Side-chain replacements in a nanobody against an HTH hxlR-type domain-containing protein

The target, an HTH hxlR-type domain-containing protein: MSRKNTCTAEEAAGREVCTVLDVLGRVSGKWSLGVLSETTRGPVRFAELERSLNGISRRILTLTLRQLEENGLLIRTVYPTVPPKVEYTATDEARELYAQLTGLTTWAARHATATTQTDPLSDSAHDRPDMTR

The starting binder, a nanobody (VHH): EVQLVESGGGVVQPGGSLRLSCAASGFILSKAVNYWYRQAAGIERELIASITRKLFTHYVDSVKGRFTISRDNSENTMYLQMNSLRAEDTGLYYCAAEPEDDDDETGLDYWGQGTLVTVSS

Predicted structure:
Amino acid sequence: MSRKNTCTAEEAAGREVCTVLDVLGRVSGKWSLGVLSETTRGPVRFAELERSLNGISRRILTLTLRQLEENGLLIRTVYPTVPPKVEYTATDEARELYAQLTGLTTWAARHATATTQTDPLSDSAHDRPDMTR
Amino acid sequence: EVQLVESGGGVVQPGGSLRLSCAASGFILSKAVNYWYRQAAGIERELIASITRKLFTHYVDSVKGRFTISRDNSENTMYLQMNSLRAEDTGLYYCAAEPEDDDDETGLDYWGQGTLVTVSS
Repeated sequence: MSRKNTCTAEEAAGREVCTVLDVLGRVSGKWSLGVLSETTRGPVRFAELERSLNGISRRILTLTLRQLEENGLLIRTVYPTVPPKVEYTATDEARELYAQLTGLTTWAARHATATTQTDPLSDSAHDRPDMTR
Repeated sequence: EVQLVESGGGVVQPGGSLRLSCAASGFILSKAVNYWYRQAAGIERELIASITRKLFTHYVDSVKGRFTISRDNSENTMYLQMNSLRAEDTGLYYCAAEPEDDDDETGLDYWGQGTLVTVSS
């Protein structure tokens, strides 16, 4: 399997497709958009995200938060109160990205029971009903 | 033993500059997200800048364009270059780090003791 995207370093120079694949790699993972959806609305705590993202394990939520932070899409803020308070919010870049992706999520919701093709960010073709079928 | 030690604080006139340093021992800064926090009198400690392992940086609006976070991996040291200082920048500045293997439910694992910056008006 190829790495995070299909572009080589030589092919990546200046190509719009490679840029899009880089962006998708930064939000890759089943739960990344869900986390961004919650954190663009304001600061949220780990337990709130866990409750909002039905079915996510704590381990997967931790890994998702780390990926988003490391990719510049999430800010982790610690308030050293008693007890400590930790909050997550989307960065300005993430808010802009999520706004662009809102159309995609709306499109996906309309086609949830319609046509589905192999989605590079999804397991739907193998483990879930196809949106088109 | 893990330690973060800030230095470089002091008294400076408005419009001046300071460079804060955060030297780490007992762990490697480049394997963690690194943060600068600030605490002014009567206010909760606030995040002002961060740098990720992939070198993405974040700044709060009040310091954007004036402060620059950076890291020197060979010295295991993080810096905050503060330019165009204002009276509202006065406060205690802390460095902090969240190592890769920590628990996201708790606070940051490592904090320095803080270095005082005073911008005299």

All structures and outcomes described here come from calculation, and none from experiment. Residues are numbered sequentially along each chain, without an antibody numbering scheme.

The site has a helical part and a strand part. On the helical part, the target's E69 meets V33 and Y35 of the binder's CDR1, while its E70 and N71 meet T52, R53 and K54 of CDR2. On the strand part, the target presents I75 to CDR2, R76 to CDR3, and V78 to both CDR3 and the framework. Each design is made from the reference, the best design so far, and compared with it. The starting binder is the first reference.

Design 1. Y35S gives a poorer predicted binder. In the reference, this CDR1 tyrosine forms a hydrogen bond with the target's E69. Serine keeps a hydroxyl but is probably too short to span the gap, although the variant cannot be placed reliably enough to tell.

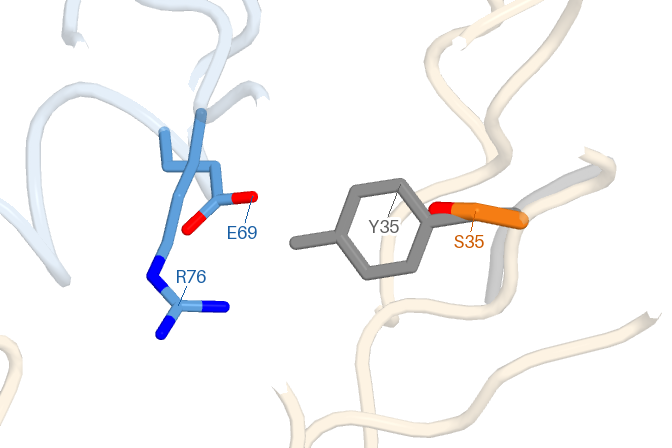
Y35S beside target residues E69 and R76, with the old side chain in gray, the new one in orange and the target's residues in blue. In every panel, a dashed line is a polar contact in that particular model; a bond that most other predictions lack is treated as absent in the text.

Design 2. T52V is disfavored by the calculation. The threonine, in CDR2, rests against the target's E70. Valine has nearly the same shape, which suggests that the hydroxyl matters beside this polar residue. The variant's position on the target is uncertain, so its contacts cannot be compared.

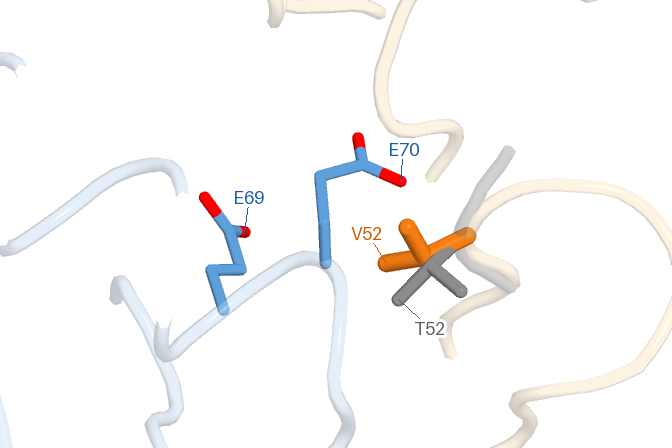
T52V, overlaid on the earlier pose, with target residues E69 and E70.

Design 3. L108V leaves predicted binding about where it was. Either side chain at this CDR3 position lies against the target's V78. The binder's D104 picks up contacts with the target's R76 and Y88, including a salt bridge to the arginine, but these bring no net advantage.

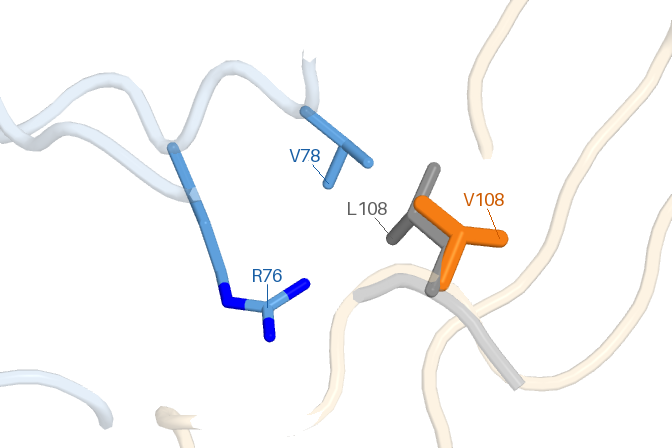
L108V with target residues R76 and V78.

Design 4. K54R is neutral in the calculation. The CDR2 lysine is hydrogen-bonded to the target's N71 and, through its own backbone, to the target's E70. Arginine loses the backbone bond but retains the bond to N71 and the positive charge, which appears to be enough.

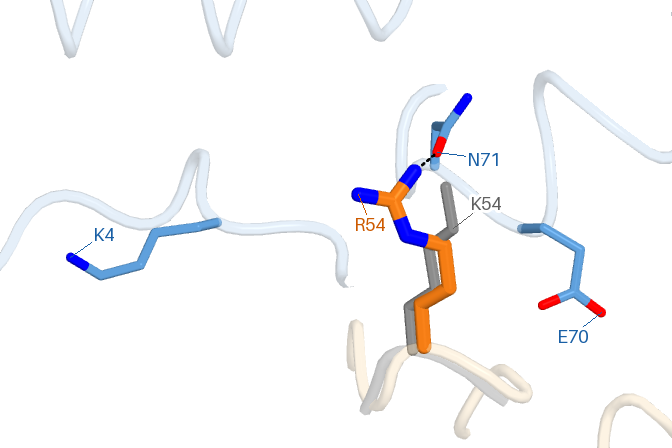
K54R with target residues K4, E70 and N71.

Design 5. E100D brings neither a predicted gain nor a loss. Both acids only graze the target's R66, so shortening this CDR3 side chain probably has little to disturb. Nearby, the binder's E98 stops packing against the target's R76, at no evident cost.

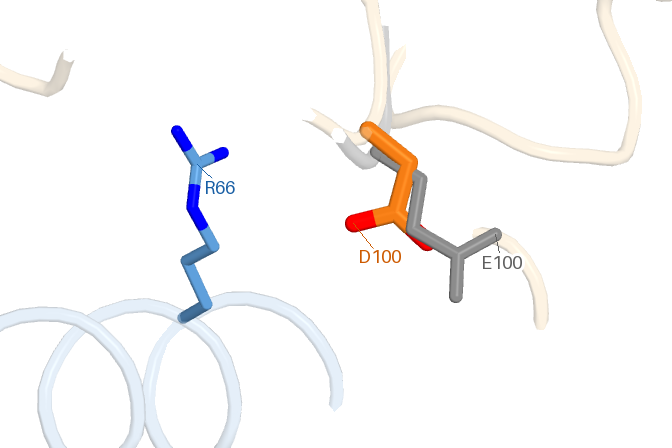
E100D with target residue R66.

Design 6. L108N produces a large predicted gain. Leucine lies against the target's V78, whereas asparagine only brushes the target's P84. Elsewhere, the binder's Y35 acquires a hydrogen bond to the target's R76. Since the smaller but still hydrophobic valine makes no difference, a polar residue may help indirectly, by letting CDR3 and its neighbors settle differently. This design becomes the reference.

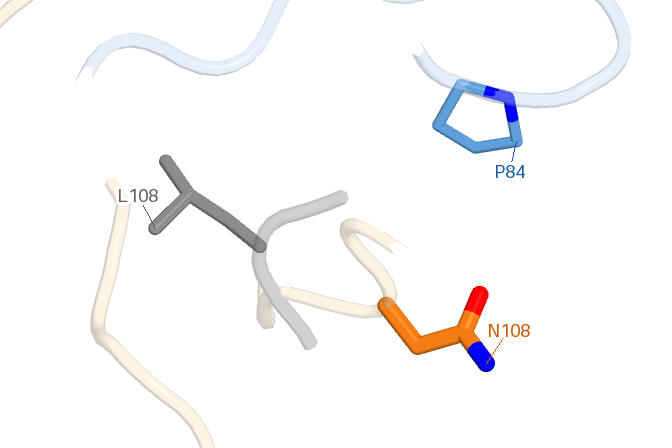
L108N with target residue P84, the old binder overlaid on the new pose.

Design 7. With K54N, predicted binding is much weaker. Asparagine preserves the hydrogen bond to the target's N71 and adds another to the backbone of its E70, so the contacts do not explain the result. Given that arginine is tolerated, the position may need a long, positively charged side chain near the acidic part of the target helix.

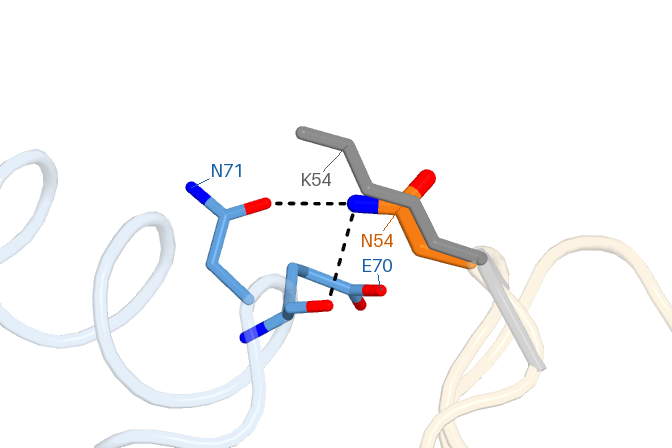
K54N with target residues E70 and N71.

Design 8. D104P makes a better predicted binder. The CDR3 aspartate has a salt bridge to the target's R66 and a backbone hydrogen bond to its Y88. Proline instead nestles against the target's T62, R66 and R76, and the backbone bond moves to R76. Closer packing and a stiffer loop plausibly outweigh the lost charge pair. The reference now carries L108N+D104P.

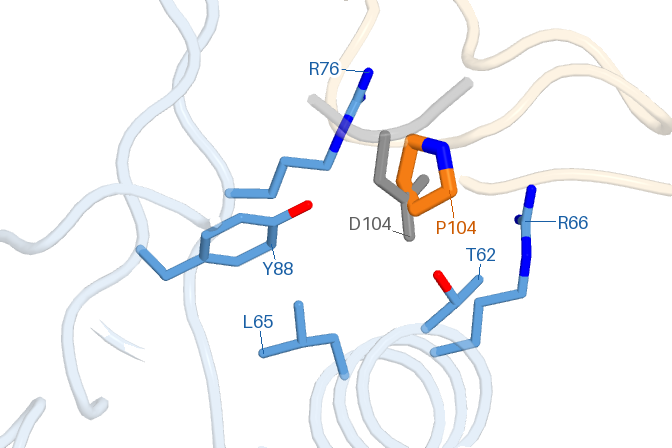
D104P with target residues T62, L65, R66, R76 and Y88.

Design 9. E98Y+E105R is about level with the reference in predicted binding. Both replacements lie in CDR3. Tyrosine removes a negative charge from beside the target's E69 and leans on its R66 as well as its R76. Arginine keeps the contact with the target's F46 but turns a salt bridge with its R58 into a meeting of like charges. The binder's Y35 and P104 also lose their hydrogen bonds to R76. Opposing effects may be cancelling.

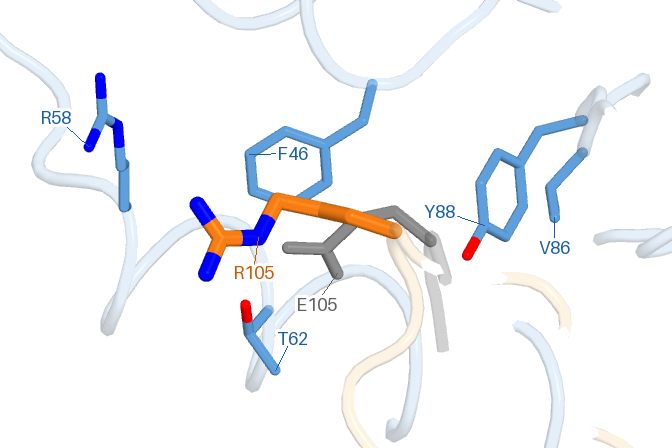
E105R with target residues F46, R58, T62, V86 and Y88.

Design 10. T52Y+H58W incurs a large predicted loss. In the reference CDR2, T52 touches the target's E70 and bonds to its backbone, while H58 rests on the target's I75. The variant sits differently, with tyrosine on the target's V82 and P83 and tryptophan on its Y79, P80 and T81. The original arrangement probably cannot hold the added bulk, though neither replacement can be blamed alone.

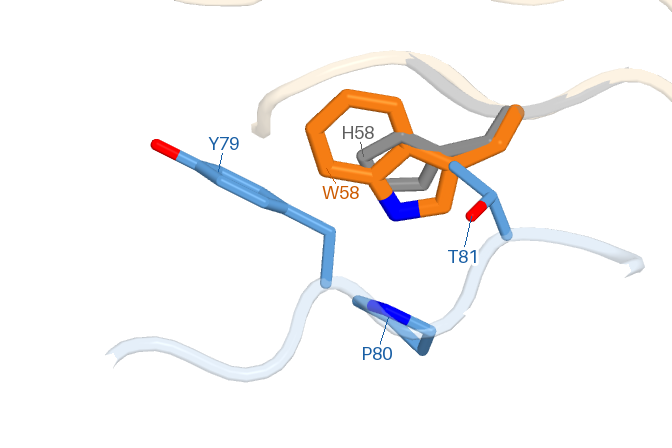
H58W with target residues Y79, P80 and T81, the old binder overlaid on the new pose.

Design 11. E98L+P104D leaves predicted binding essentially unchanged. Leucine maintains the packing on the target's R76 without placing a like charge near its E69. The restored aspartate trades proline's packing for a salt bridge to the target's R66. Because design 8 favors proline over aspartate, the tie suggests that leucine makes up the difference. The reference remains design 8.

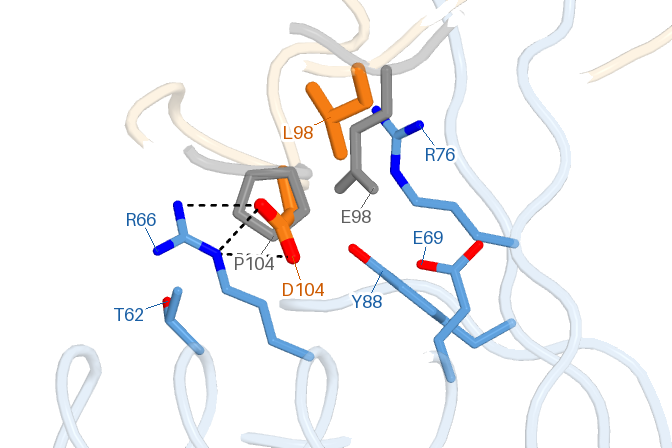
E98L+P104D with target residues T62, R66, E69, R76 and Y88.

Design 12. F56Y+H58M is strongly disfavored by the calculation. In CDR2, tyrosine covers the same target residues as phenylalanine, R26, N71 and G72, but methionine leaves the target's I75 for its T91. The binder shifts, and its P104 exchanges the target's R66 and R76 for F46. The loss may stem from this displacement, which cannot be assigned to either replacement alone.

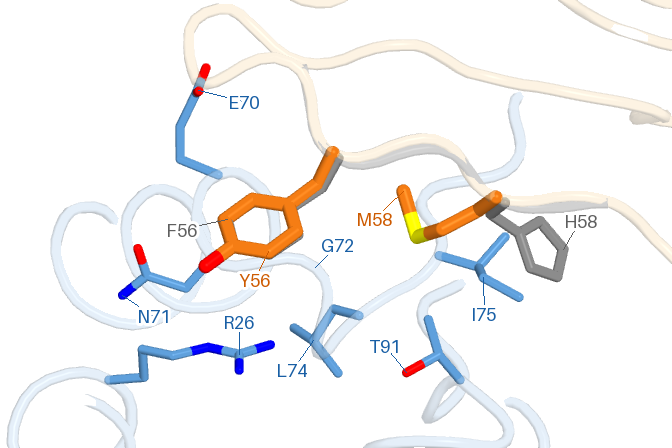
F56Y+H58M with target residues R26, E70, N71, G72, L74, I75 and T91.

Design 13. G107S weakens predicted binding. The CDR3 glycine lies just within reach of the target's R76, V78, P84 and V86. Serine makes firmer contact with V78, but the binder's P104 moves from the target's R66 and R76 to its F46 and Y88. The small size or backbone freedom of glycine may be what keeps the loop seated.

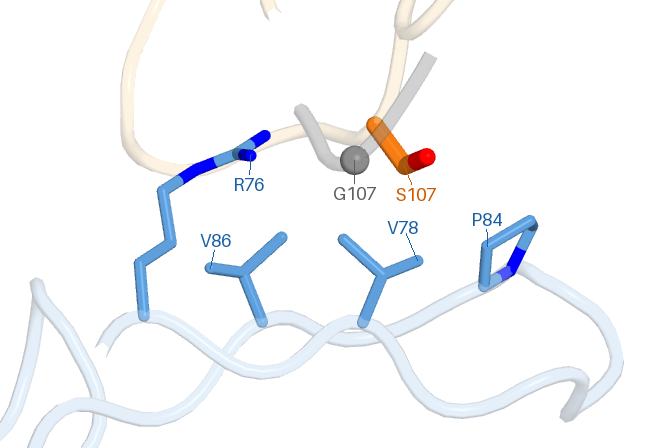
G107S with target residues R76, V78, P84 and V86.

Design 14. E98L+D102L is favored by the calculation. In CDR3, L98 again lies against the target's R76 with no charge to repel its E69, and L102 keeps the backbone hydrogen bond that aspartate makes to its R66. The binder's P99 gains a backbone bond to R66, and its Y37 gains packing on the target's V78. Design 11 points to a contribution from E98L, but the share of D102L is not isolated. Both replacements enter the reference.

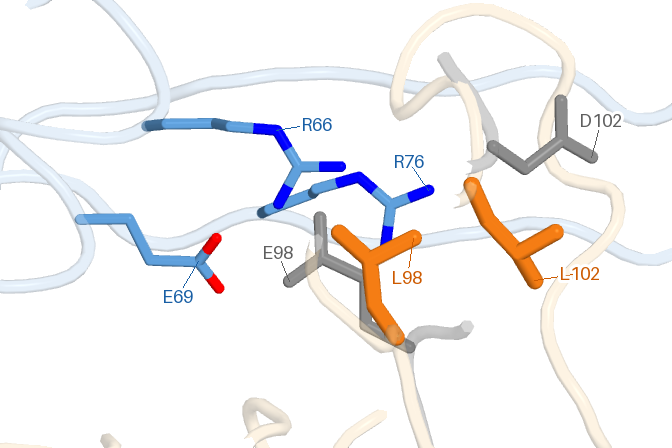
E98L+D102L with target residues R66, E69 and R76.

Design 15. V33Y results in a predicted loss. The CDR1 valine sits against the target's E69. Tyrosine keeps that contact and adds hydrogen bonds to the target's E70 and the backbone of its R66. However, the binder's Y35 and P99 lose their bonds to the target's R76 and R66, respectively, and its Y37 no longer packs against the target's V78. The larger ring seems to gain local contacts at the expense of the wider fit.

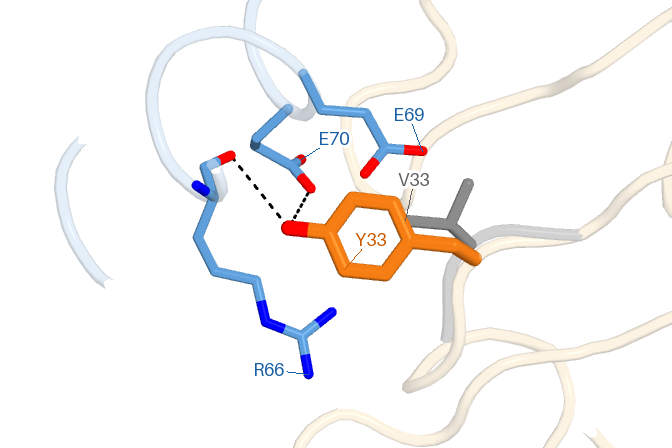
V33Y with target residues R66, E69 and E70.

Design 16. V33Y+F56Q is a far poorer predicted binder. In the reference, valine meets the target's E69 and phenylalanine spans its R26, N71 and G72. No dependable arrangement emerges for the variant. The loss exceeds that of V33Y alone, suggesting that flexible, polar glutamine cannot stand in for the aromatic ring, at least in this background.

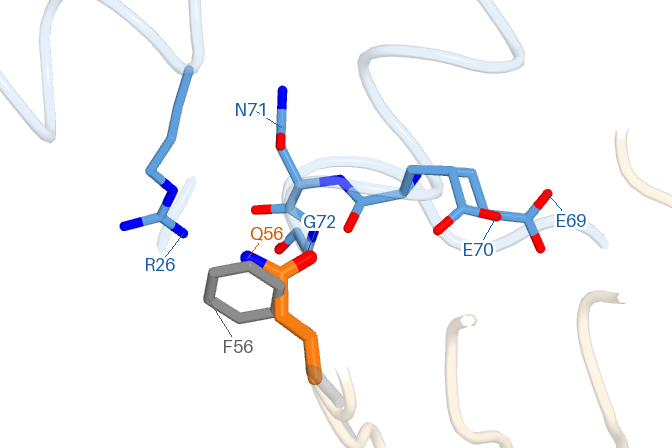
F56Q, overlaid on the earlier pose, with target residues R26, E69, E70, N71 and G72.

Design 17. T106S has no appreciable effect on predicted binding. The CDR3 threonine skims the target's P84 and V86, and serine remains in light contact with P84. The missing methyl group apparently contributes little at this edge of the interface.

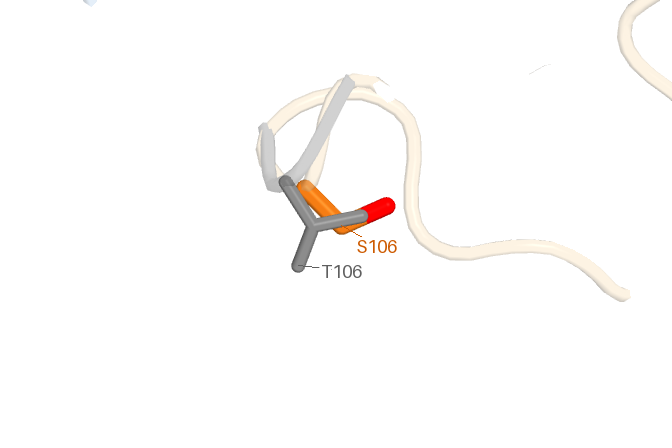
T106S, with no target residue near enough to be drawn.

The best of the series is design 14, which carries E98L+D102L+D104P+L108N and is a far better predicted binder than the start. Its interface is modelled with confidence.

Its sequence: EVQLVESGGGVVQPGGSLRLSCAASGFILSKAVNYWYRQAAGIERELIASITRKLFTHYVDSVKGRFTISRDNSENTMYLQMNSLRAEDTGLYYCAALPEDLDPETGNDYWGQGTLVTVSS

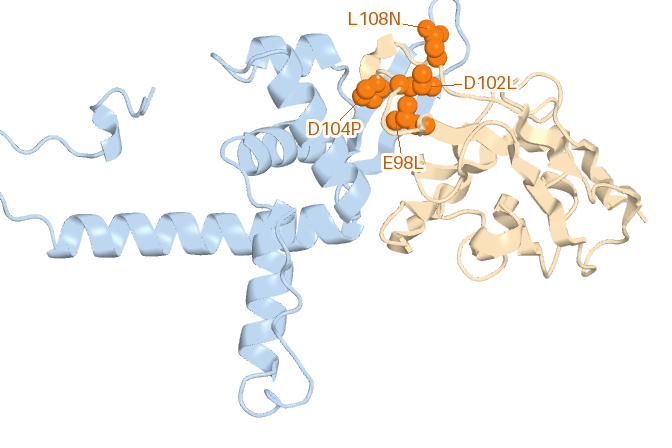
The final complex, with the target in pale blue, the binder in pale orange and the side chains that differ from the start as orange spheres.

At the target's E69, E70 and N71, the predictions favor a closely fitted set of binder residues: a compact valine at 33, a tyrosine at 35 that reaches the target's E69 and R76, a threonine at 52, and a long cation at 54. The binder's F56 and H58 cover the adjoining surface out to the target's I75. Its R53 and K64 form salt bridges with the target's E70 and D92, and its framework residues Y37, E44, R45 and W111 line the target from V78 to P80, although none of these is varied here.

Around the target's R66 and R76, the predictions favor a CDR3 that relies largely on packing and backbone hydrogen bonds, with leucine at 98 (accompanied by leucine at 102), proline at 104, glycine at 107 and polar asparagine at 108. An acid facing a target arginine is not automatically preferred, especially with the target's E69 close by. Conservative changes at binder positions 100 and 106 are tolerated. The calculation disfavors added bulk at 33 or 107, a short side chain at 35, loss of the hydroxyl at 52 or the charge at 54, and paired CDR2 replacements that move the binder, even when they create new contacts.